# Editing a helical minibinder against cystatin-B

The starting design was a 90-residue minibinder that laid its first two helices against cystatin-B from a percomorph fish.

Target sequence: MAPKMLPVSFTDPRKPDEEIRNICVQMKPEAEKKTGKDYKVFHALEYRSQVVEGVNYLIKVDIGEKDHCLHLLVYQDLSGKNTLTGVKEAKMDDPLEPFNVNTA

Starting binder: HLSKEEREVLMRIVEIMFLIAKILSEYKVTKVPKSFLENMKELLRKQKKYISPEVKKMLIEEFKEIMKKYPEPAIQKLFNDVIEETEKLQ

Co-folded model of the target and the binder:
């Protein structure tokens, strides 16, 4: 039997560090493809993380709009490979919460 | 003697750390993602009211037992860091 998901929730929101900013830059092209938009501004504002067999990151991204942003769901495996698993257009004051992704 | 809640928190934290050690060992991880420690620190903090001095002692004993099974330096470092954070809980 494969190991169960760890019973660990996402952390409270945290300020991005260099690693999170690098993940954000790496995910930009796939995020653009999923939303159909080109972003001149694409900077992490905050993130939450969840330990699994790897790490799930939930990242709030500034796209240069006062009232709107993106929420990214990113899976990082234990080798360090990042995969964009979801993108959601959100209002700037929407809470950063996990969301269902059924469009993979 | 531990309350039901204290016992449940003890068992949960030990199980999480054991699963983490197994996963890190299986994947031969040499650099533990910092989110592992950060998530454990947050879990310890949020469960603080159930982590009495007796529970602290038991947690540390269980972490050291797991460490005996997993000598890998990355796992040892993570566990030592978690032990330190457990000691610091008020």
């Amino acid at each position: 039997m494969a190991p169960k998901m760890l019973p660990v929730s996402f952390t409270d929101p945290r300020k991005p560090d260099e690693e999170i900013r690098n993940i954000c830059v790496q995910m930009k092209p796939e995020a653009e493809k999923k939303t159909g938009k080109d972003y001149k501004v694409f900077h992490a504002l905050e993130y939450r993380s969840q330990v699994v067999e790897g790490v799930n990151y939930l990242i709030k991204v500034d796209i240069g709009e006062k009232d709107h942003c993106l929420h990214l769901l990113v899976y990082q495996d234990l080798s360090g490979k990042n995969t964009l698993t979801g993108v959601k257009e959100a209002k700037m004051d929407d809470p950063l919460e996990p969301f269902n992704v059924n469009t993979a | 003697h531990l309350s039901k809640e204290e016992r449940e928190v003890l068992m949960r934290i030990v199980e999480i750390m054991f699963l983490i050690a197994k996963i890190l060992s299986e994947y031969k991880v040499t650099k533990v993602p910092k989110s592992f420690l950060e998530n454990m620190k947050e879990l310890l903090r949020k469960q603080k009211k159930y982590i009495s001095p007796e529970v602290k002692k038991m947690l540390i004993e269980e972490f050291k037992e797991i460490m005996k099974k997993y000598p890998e330096p990355a796992i040892q470092k993570l566990f030592n860091d978690v032990i330190e954070e457990t000691e610091k809980l008020q």

Binder helix 1 ran past the target's Leu6, Pro7 and Val8 toward Glu53 and Leu78. Helix 2 covered the target's strand residues Ser49, Val51, Val55 and Tyr57 and reached the charged loop bearing Asp12, Arg14 and Asp17. All structures here were computed, and every statement about binding is a prediction from those models, not a measurement.

Each variant was built on, and compared with, the best design so far, called the current lead. Edits always refer to binder residues.

## 1. p.Ile23Val/p.Glu38Pro

Ile23 in helix 1 rested against the target's Glu53, while Glu38 in helix 2 held the target's Arg14 through a salt bridge and a backbone hydrogen bond. After both edits, predicted affinity was far lower, and the binder could not be placed reliably. Proline removes the charge and tends to disrupt helices, but the shorter valine may also have contributed.

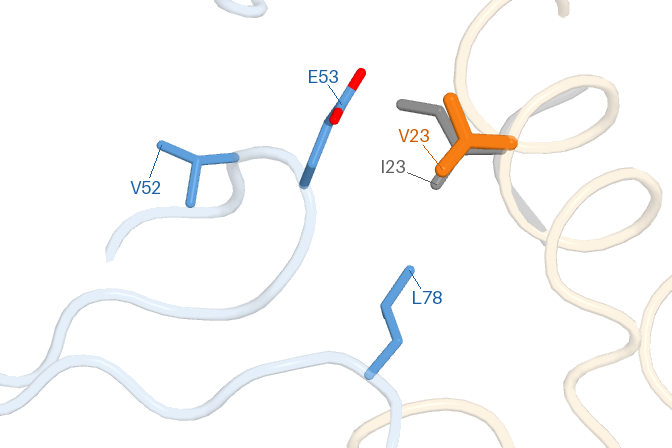
p.Ile23Val, laid onto the earlier pose near target Val52, Glu53 and Leu78, with the old side chain gray, the new one orange and target residues blue. Only one of the repeated predictions is pictured each time, with dashes for its possible hydrogen bonds; the text follows the consensus of the predictions, so the two can differ.

## 2. p.Phe36Leu

Phe36 in helix 2 sat on a hydrophobic patch formed by the target's Val51, Val55 and Leu78. Were it replaced by leucine, recognition was predicted to deteriorate sharply. No dependable binding geometry emerged. Leucine is also hydrophobic, but probably too small to span the patch as the ring did.

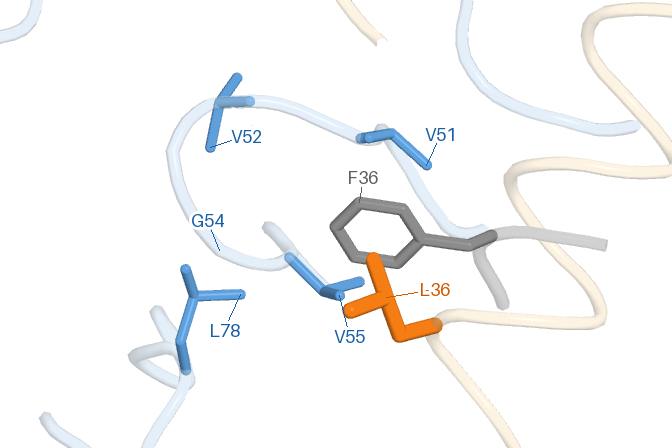
p.Phe36Leu beside target Val51, Val55 and Leu78.

## 3. p.Arg12Asn/p.Phe36Leu

The same leucine edit was paired with one at Arg12, which hydrogen-bonded from helix 1 to the backbone of the target's Pro7. With the pair in place, modelled binding fell steeply, again without a trustworthy pose. Since Leu36 alone had done as much, this said little about Asn12 except that it offered no rescue.

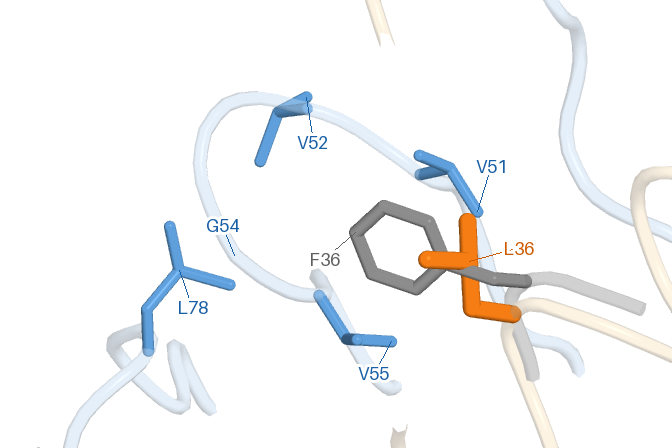
p.Phe36Leu, laid onto the earlier pose near target Val51, Val55 and Leu78.

## 4. p.Phe36Met

Methionine next replaced the ring lying over the target's Val51, Val55 and Leu78. After this edit, computed affinity was much lower, and the binder's placement was uncertain. Neither a branched nor a flexible aliphatic chain had stood in for phenylalanine, suggesting that its broad, rigid face mattered.

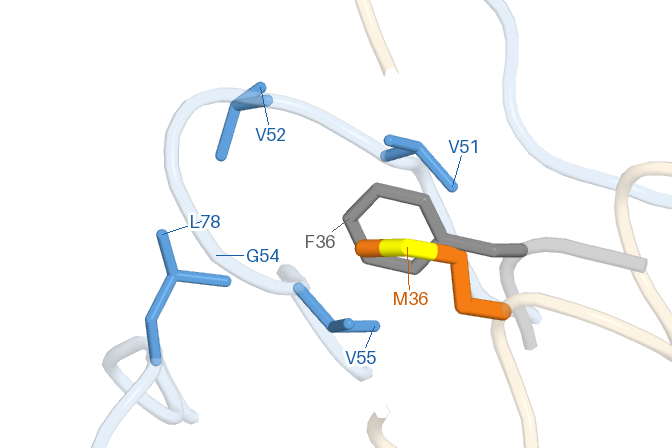
p.Phe36Met with target Val51, Val55 and Leu78.

## 5. p.Ser35Glu

Ser35 in helix 2 touched the target's Val55 and hydrogen-bonded to its Tyr57. Given glutamate here, recognition was expected to improve greatly, and this variant became the current lead.

Glu35 formed a salt bridge with the target's Arg14 and a hydrogen bond to Ser49, while lying against Val55 and Tyr57. The binder's Glu38 gave up its own salt bridge to Arg14, and its Arg12 lost the bond to the target's Pro7. The longer side chain apparently repaid those losses by tying the target's strand surface and charged loop to one binder position.

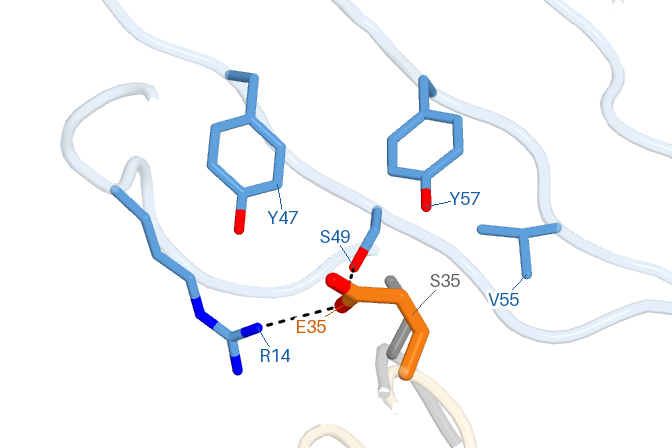
p.Ser35Glu among target Arg14, Tyr47, Ser49, Val55 and Tyr57.

## 6. p.Lys34Phe

Lys34 in helix 2 made a salt bridge with the target's Asp17. With phenylalanine in place, predicted binding dropped heavily, and no convincing complex formed. The edit probably cost an ion pair while setting a greasy ring beside an acidic surface.

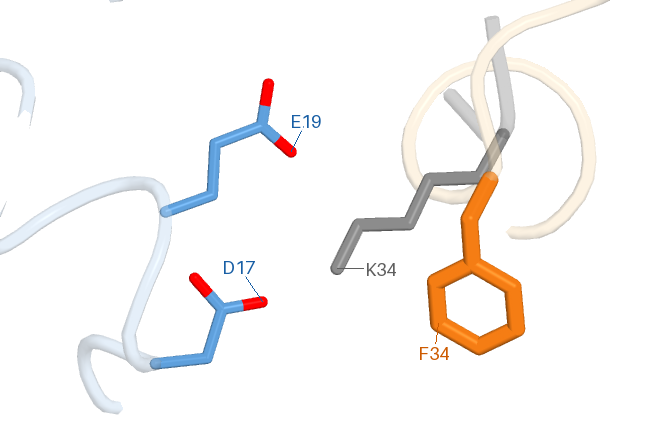
p.Lys34Phe, laid onto the earlier pose near target Asp17 and Glu19.

## 7. p.Asn39Leu

In the current lead, Asn39 of helix 2 touched the target's Thr11 and Val51 and hydrogen-bonded to both the side chain and backbone of Ser49. After the edit to leucine, modelled affinity was far lower, with no reliable docking. Leucine is similar in size but has no polar group, so it likely left those partners unsatisfied.

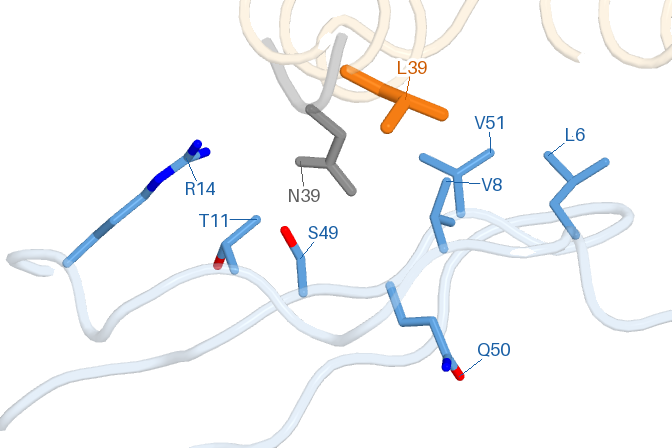
p.Asn39Leu near target Thr11, Ser49, Gln50 and Val51.

## 8. p.Tyr27His

Tyr27 in helix 1 hydrogen-bonded to the target's Glu53 and leaned on both that residue and Leu78. Were histidine to take its place, recognition was predicted to improve, so the edit joined Glu35 in the current lead. His27 kept only the Leu78 contact in this model. The smaller ring may have fitted more comfortably, but the contacts did not explain the gain.

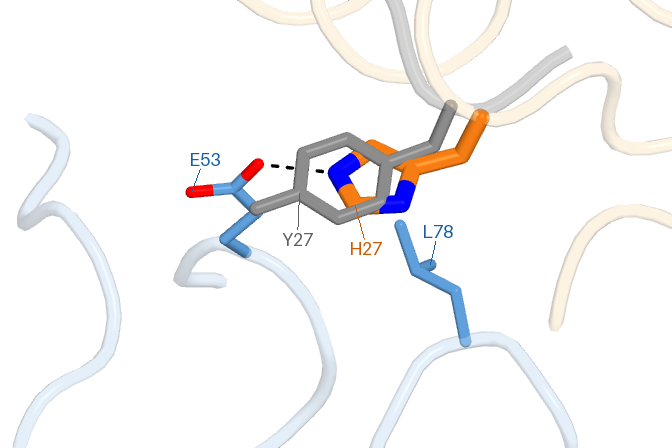
p.Tyr27His beside target Glu53 and Leu78.

## 9. p.Ile23Lys

Ile23 now lay against the target's Leu6 as well as Glu53. With lysine in place, computed binding fell a long way, and the pose became uncertain. A positive charge might seem to suit Glu53, but the branched hydrophobic side chain was probably worth more.

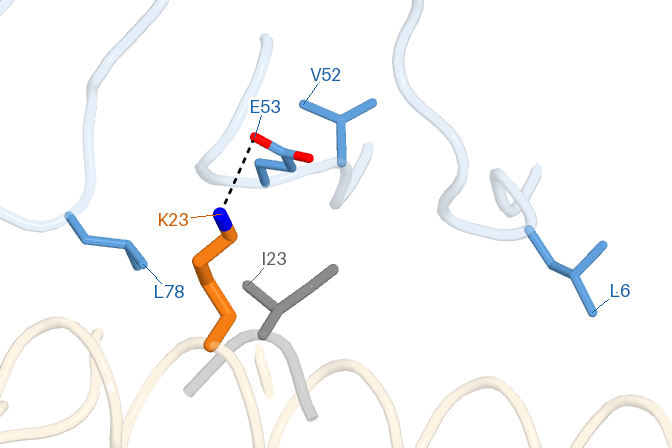
p.Ile23Lys near target Leu6, Val52, Glu53 and Leu78.

## 10. p.Glu42Asp/p.Ile66Leu

Glu42 in helix 2 touched the target's Thr11, formed a salt bridge with Arg14 and hydrogen-bonded to the backbone of Asp12, despite their like charges. Ile66 in helix 3 had no persistent target contact. After both edits, predicted affinity was higher, and both were carried forward.

Asp42 kept the Thr11 and Asp12 contacts but lost the salt bridge, and Leu66 stayed off the interface. The binder's Asn39 gained contact with the target's Gln50 and a hydrogen bond to the Val51 backbone. The binder's Glu38 traded its backbone bond to Arg14 for side-by-side contact, and Pro33 left the target's Leu78. Helix 2 may have settled more favorably, though neither edit was tested alone.

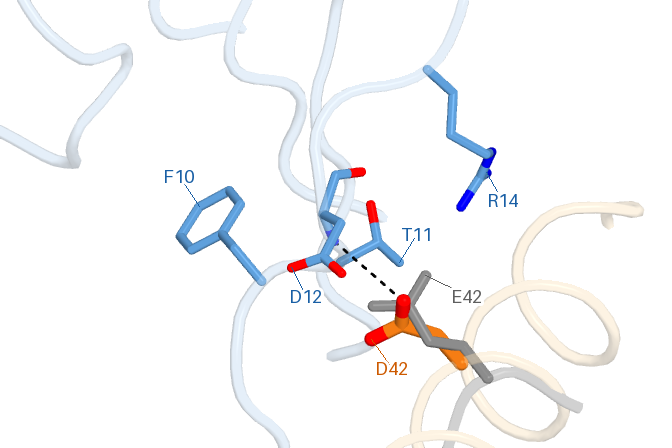
p.Glu42Asp with target Phe10, Thr11, Asp12 and Arg14.

## 11. p.Leu19Tyr

Leu19 in helix 1 rested on the target's Leu6. Given tyrosine here, recognition was expected to continue essentially unaltered, and the current lead was kept. Tyr19 touched the target's Pro3 instead, and the binder's Phe36 picked up the target's Val55. One modest N-terminal contact seemed to have replaced another.

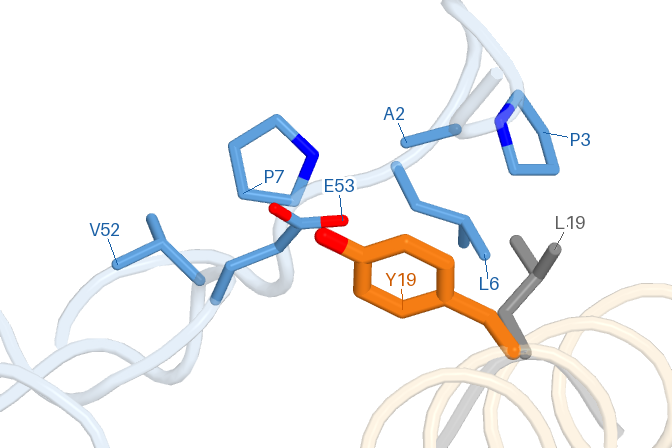
p.Leu19Tyr near target Pro3, Leu6 and Pro7.

## 12. p.Ile16Val

Ile16 in helix 1 covered the target's Pro7 and Val8. With valine in place, modelled binding stayed about level, and the edit was not retained. Val16 reached only Pro7, suggesting that the Val8 contact contributed little.

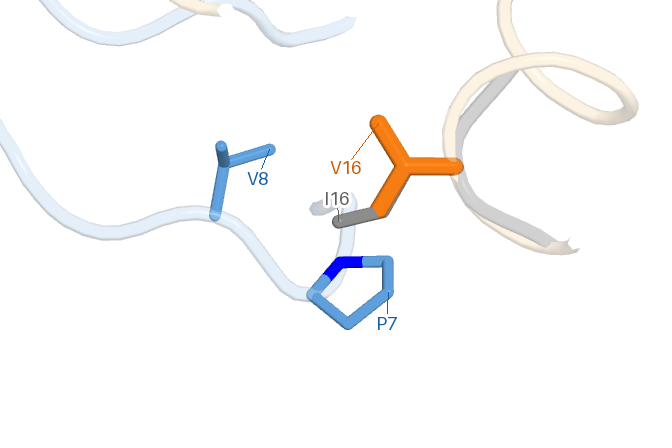
p.Ile16Val against target Pro7 and Val8.

## 13. p.Ile23Lys

This edit returned on a lead that now carried Asp42 and Leu66, with Ile23 still touching the target's Leu6 and Glu53. After the edit, computed affinity was much lower. This time a pose was available: Lys23 lay along Glu53 without forming a salt bridge and no longer touched Leu6. The binder's Glu26 also moved away from the like-charged Glu53, to no evident benefit. Both lysine variants pointed to a need for hydrophobic bulk here.

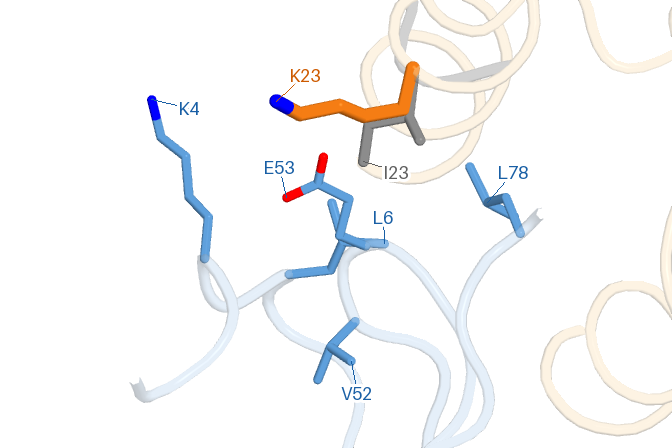
p.Ile23Lys among target Lys4, Leu6, Glu53 and Leu78.

## 14. p.Leu19Phe

Phenylalanine replaced the leucine that touched the target's Leu6. With this edit made, recognition was predicted to remain much the same, so Leu19 stayed. Phe19 made no lasting target contact, while the binder's Phe36 again gained the target's Val55. Together with the tyrosine variant, this suggested that position 19 carried little of the interface.

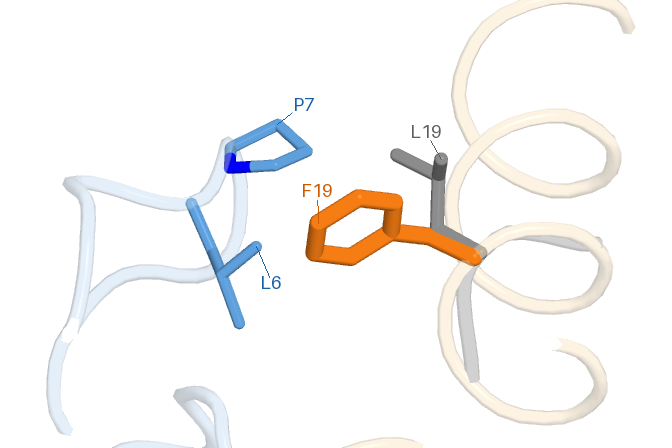
p.Leu19Phe near target Leu6 and Pro7.

## 15. p.Asp42Lys

Asp42 touched the target's Thr11 and hydrogen-bonded to the backbone of Asp12, close to that residue's negative charge. With lysine in place, predicted binding fell sharply, and no credible pose remained. Reversing the charge could have relieved repulsion, but lysine cannot accept a backbone hydrogen bond as either acid can. It would also have brought positive charge near the target's Arg14.

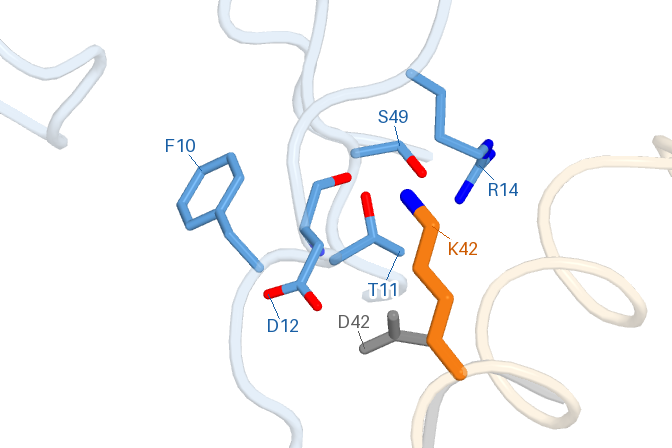
p.Asp42Lys, laid onto the earlier pose near target Thr11, Asp12 and Arg14.

## 16. p.Ile20Leu

Ile20 in helix 1 only grazed the target's Leu6 and Val51. After the edit to leucine, modelled affinity was about the same, and the current lead stood. Leu20 brushed the same residues, and the binder's Phe36 gained the target's Val55. So loose a contact probably could not distinguish the two isomers.

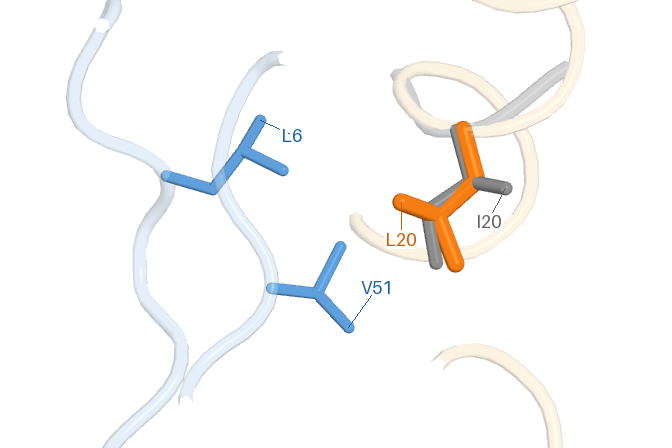
p.Ile20Leu near target Leu6 and Val51.

## 17. p.Asn39Phe

Asn39 now hydrogen-bonded to the target's Ser49 and the backbone of Val51, and nestled against Gln50 and Val51. Were phenylalanine substituted, recognition was expected to deteriorate greatly. Phe39 touched the target's Val8 and Val51 but made no hydrogen bonds. The binder's Glu35 also lost its salt bridge to the target's Arg14 and came near the like-charged Glu19. As with leucine, hydrophobic contact seemed a poor exchange for the amide's bonds.

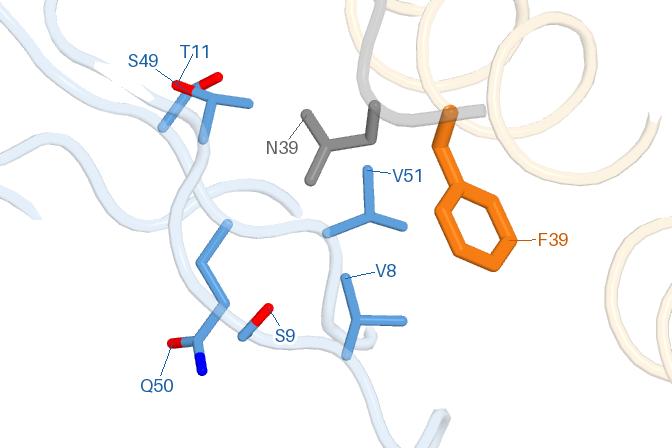
p.Asn39Phe among target Val8, Ser49, Gln50 and Val51.

## What this target wants

The best design was the variant from trial 10, carrying p.Tyr27His/p.Ser35Glu/p.Glu42Asp/p.Ile66Leu. It was predicted to bind far better than the start, with a confidently modelled interface.

Final binder: HLSKEEREVLMRIVEIMFLIAKILSEHKVTKVPKEFLENMKDLLRKQKKYISPEVKKMLIEEFKELMKKYPEPAIQKLFNDVIEETEKLQ

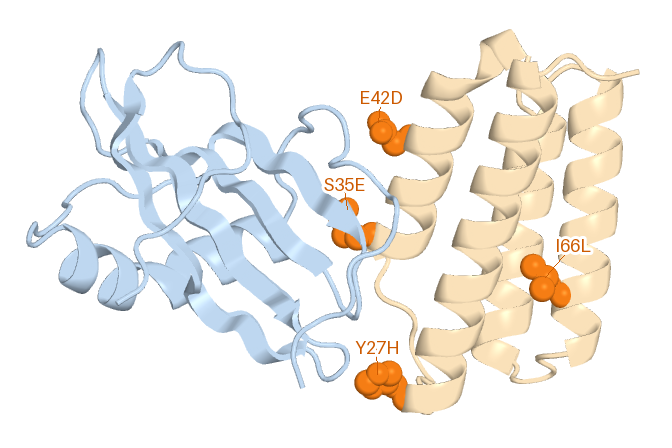
The final complex, with the target pale blue, the binder pale orange and side chains that differ from the start as orange spheres.

The predictions favored an interface centered on binder helix 2. They called for glutamate at 35 to join the target's Arg14 and Ser49, phenylalanine at 36 over Val51 and Leu78, and asparagine at 39 to hydrogen-bond along the strand. Lysine suited 34, opposite the target's Asp17, while an acid suited 42, against the Asp12 backbone.

In helix 1, the models favored isoleucine at 23 and histidine at 27, which hydrogen-bonded to the target's Glu53 in the final model. Positions 16, 19 and 20 tolerated the substitutions tried, without gain.

The predictions argued against leucine or methionine at 36, hydrophobic replacements at 34 and 39, and lysine at 23 or 42, even with a target acid nearby. Proline at 38 remained suspect, though it was never tested alone.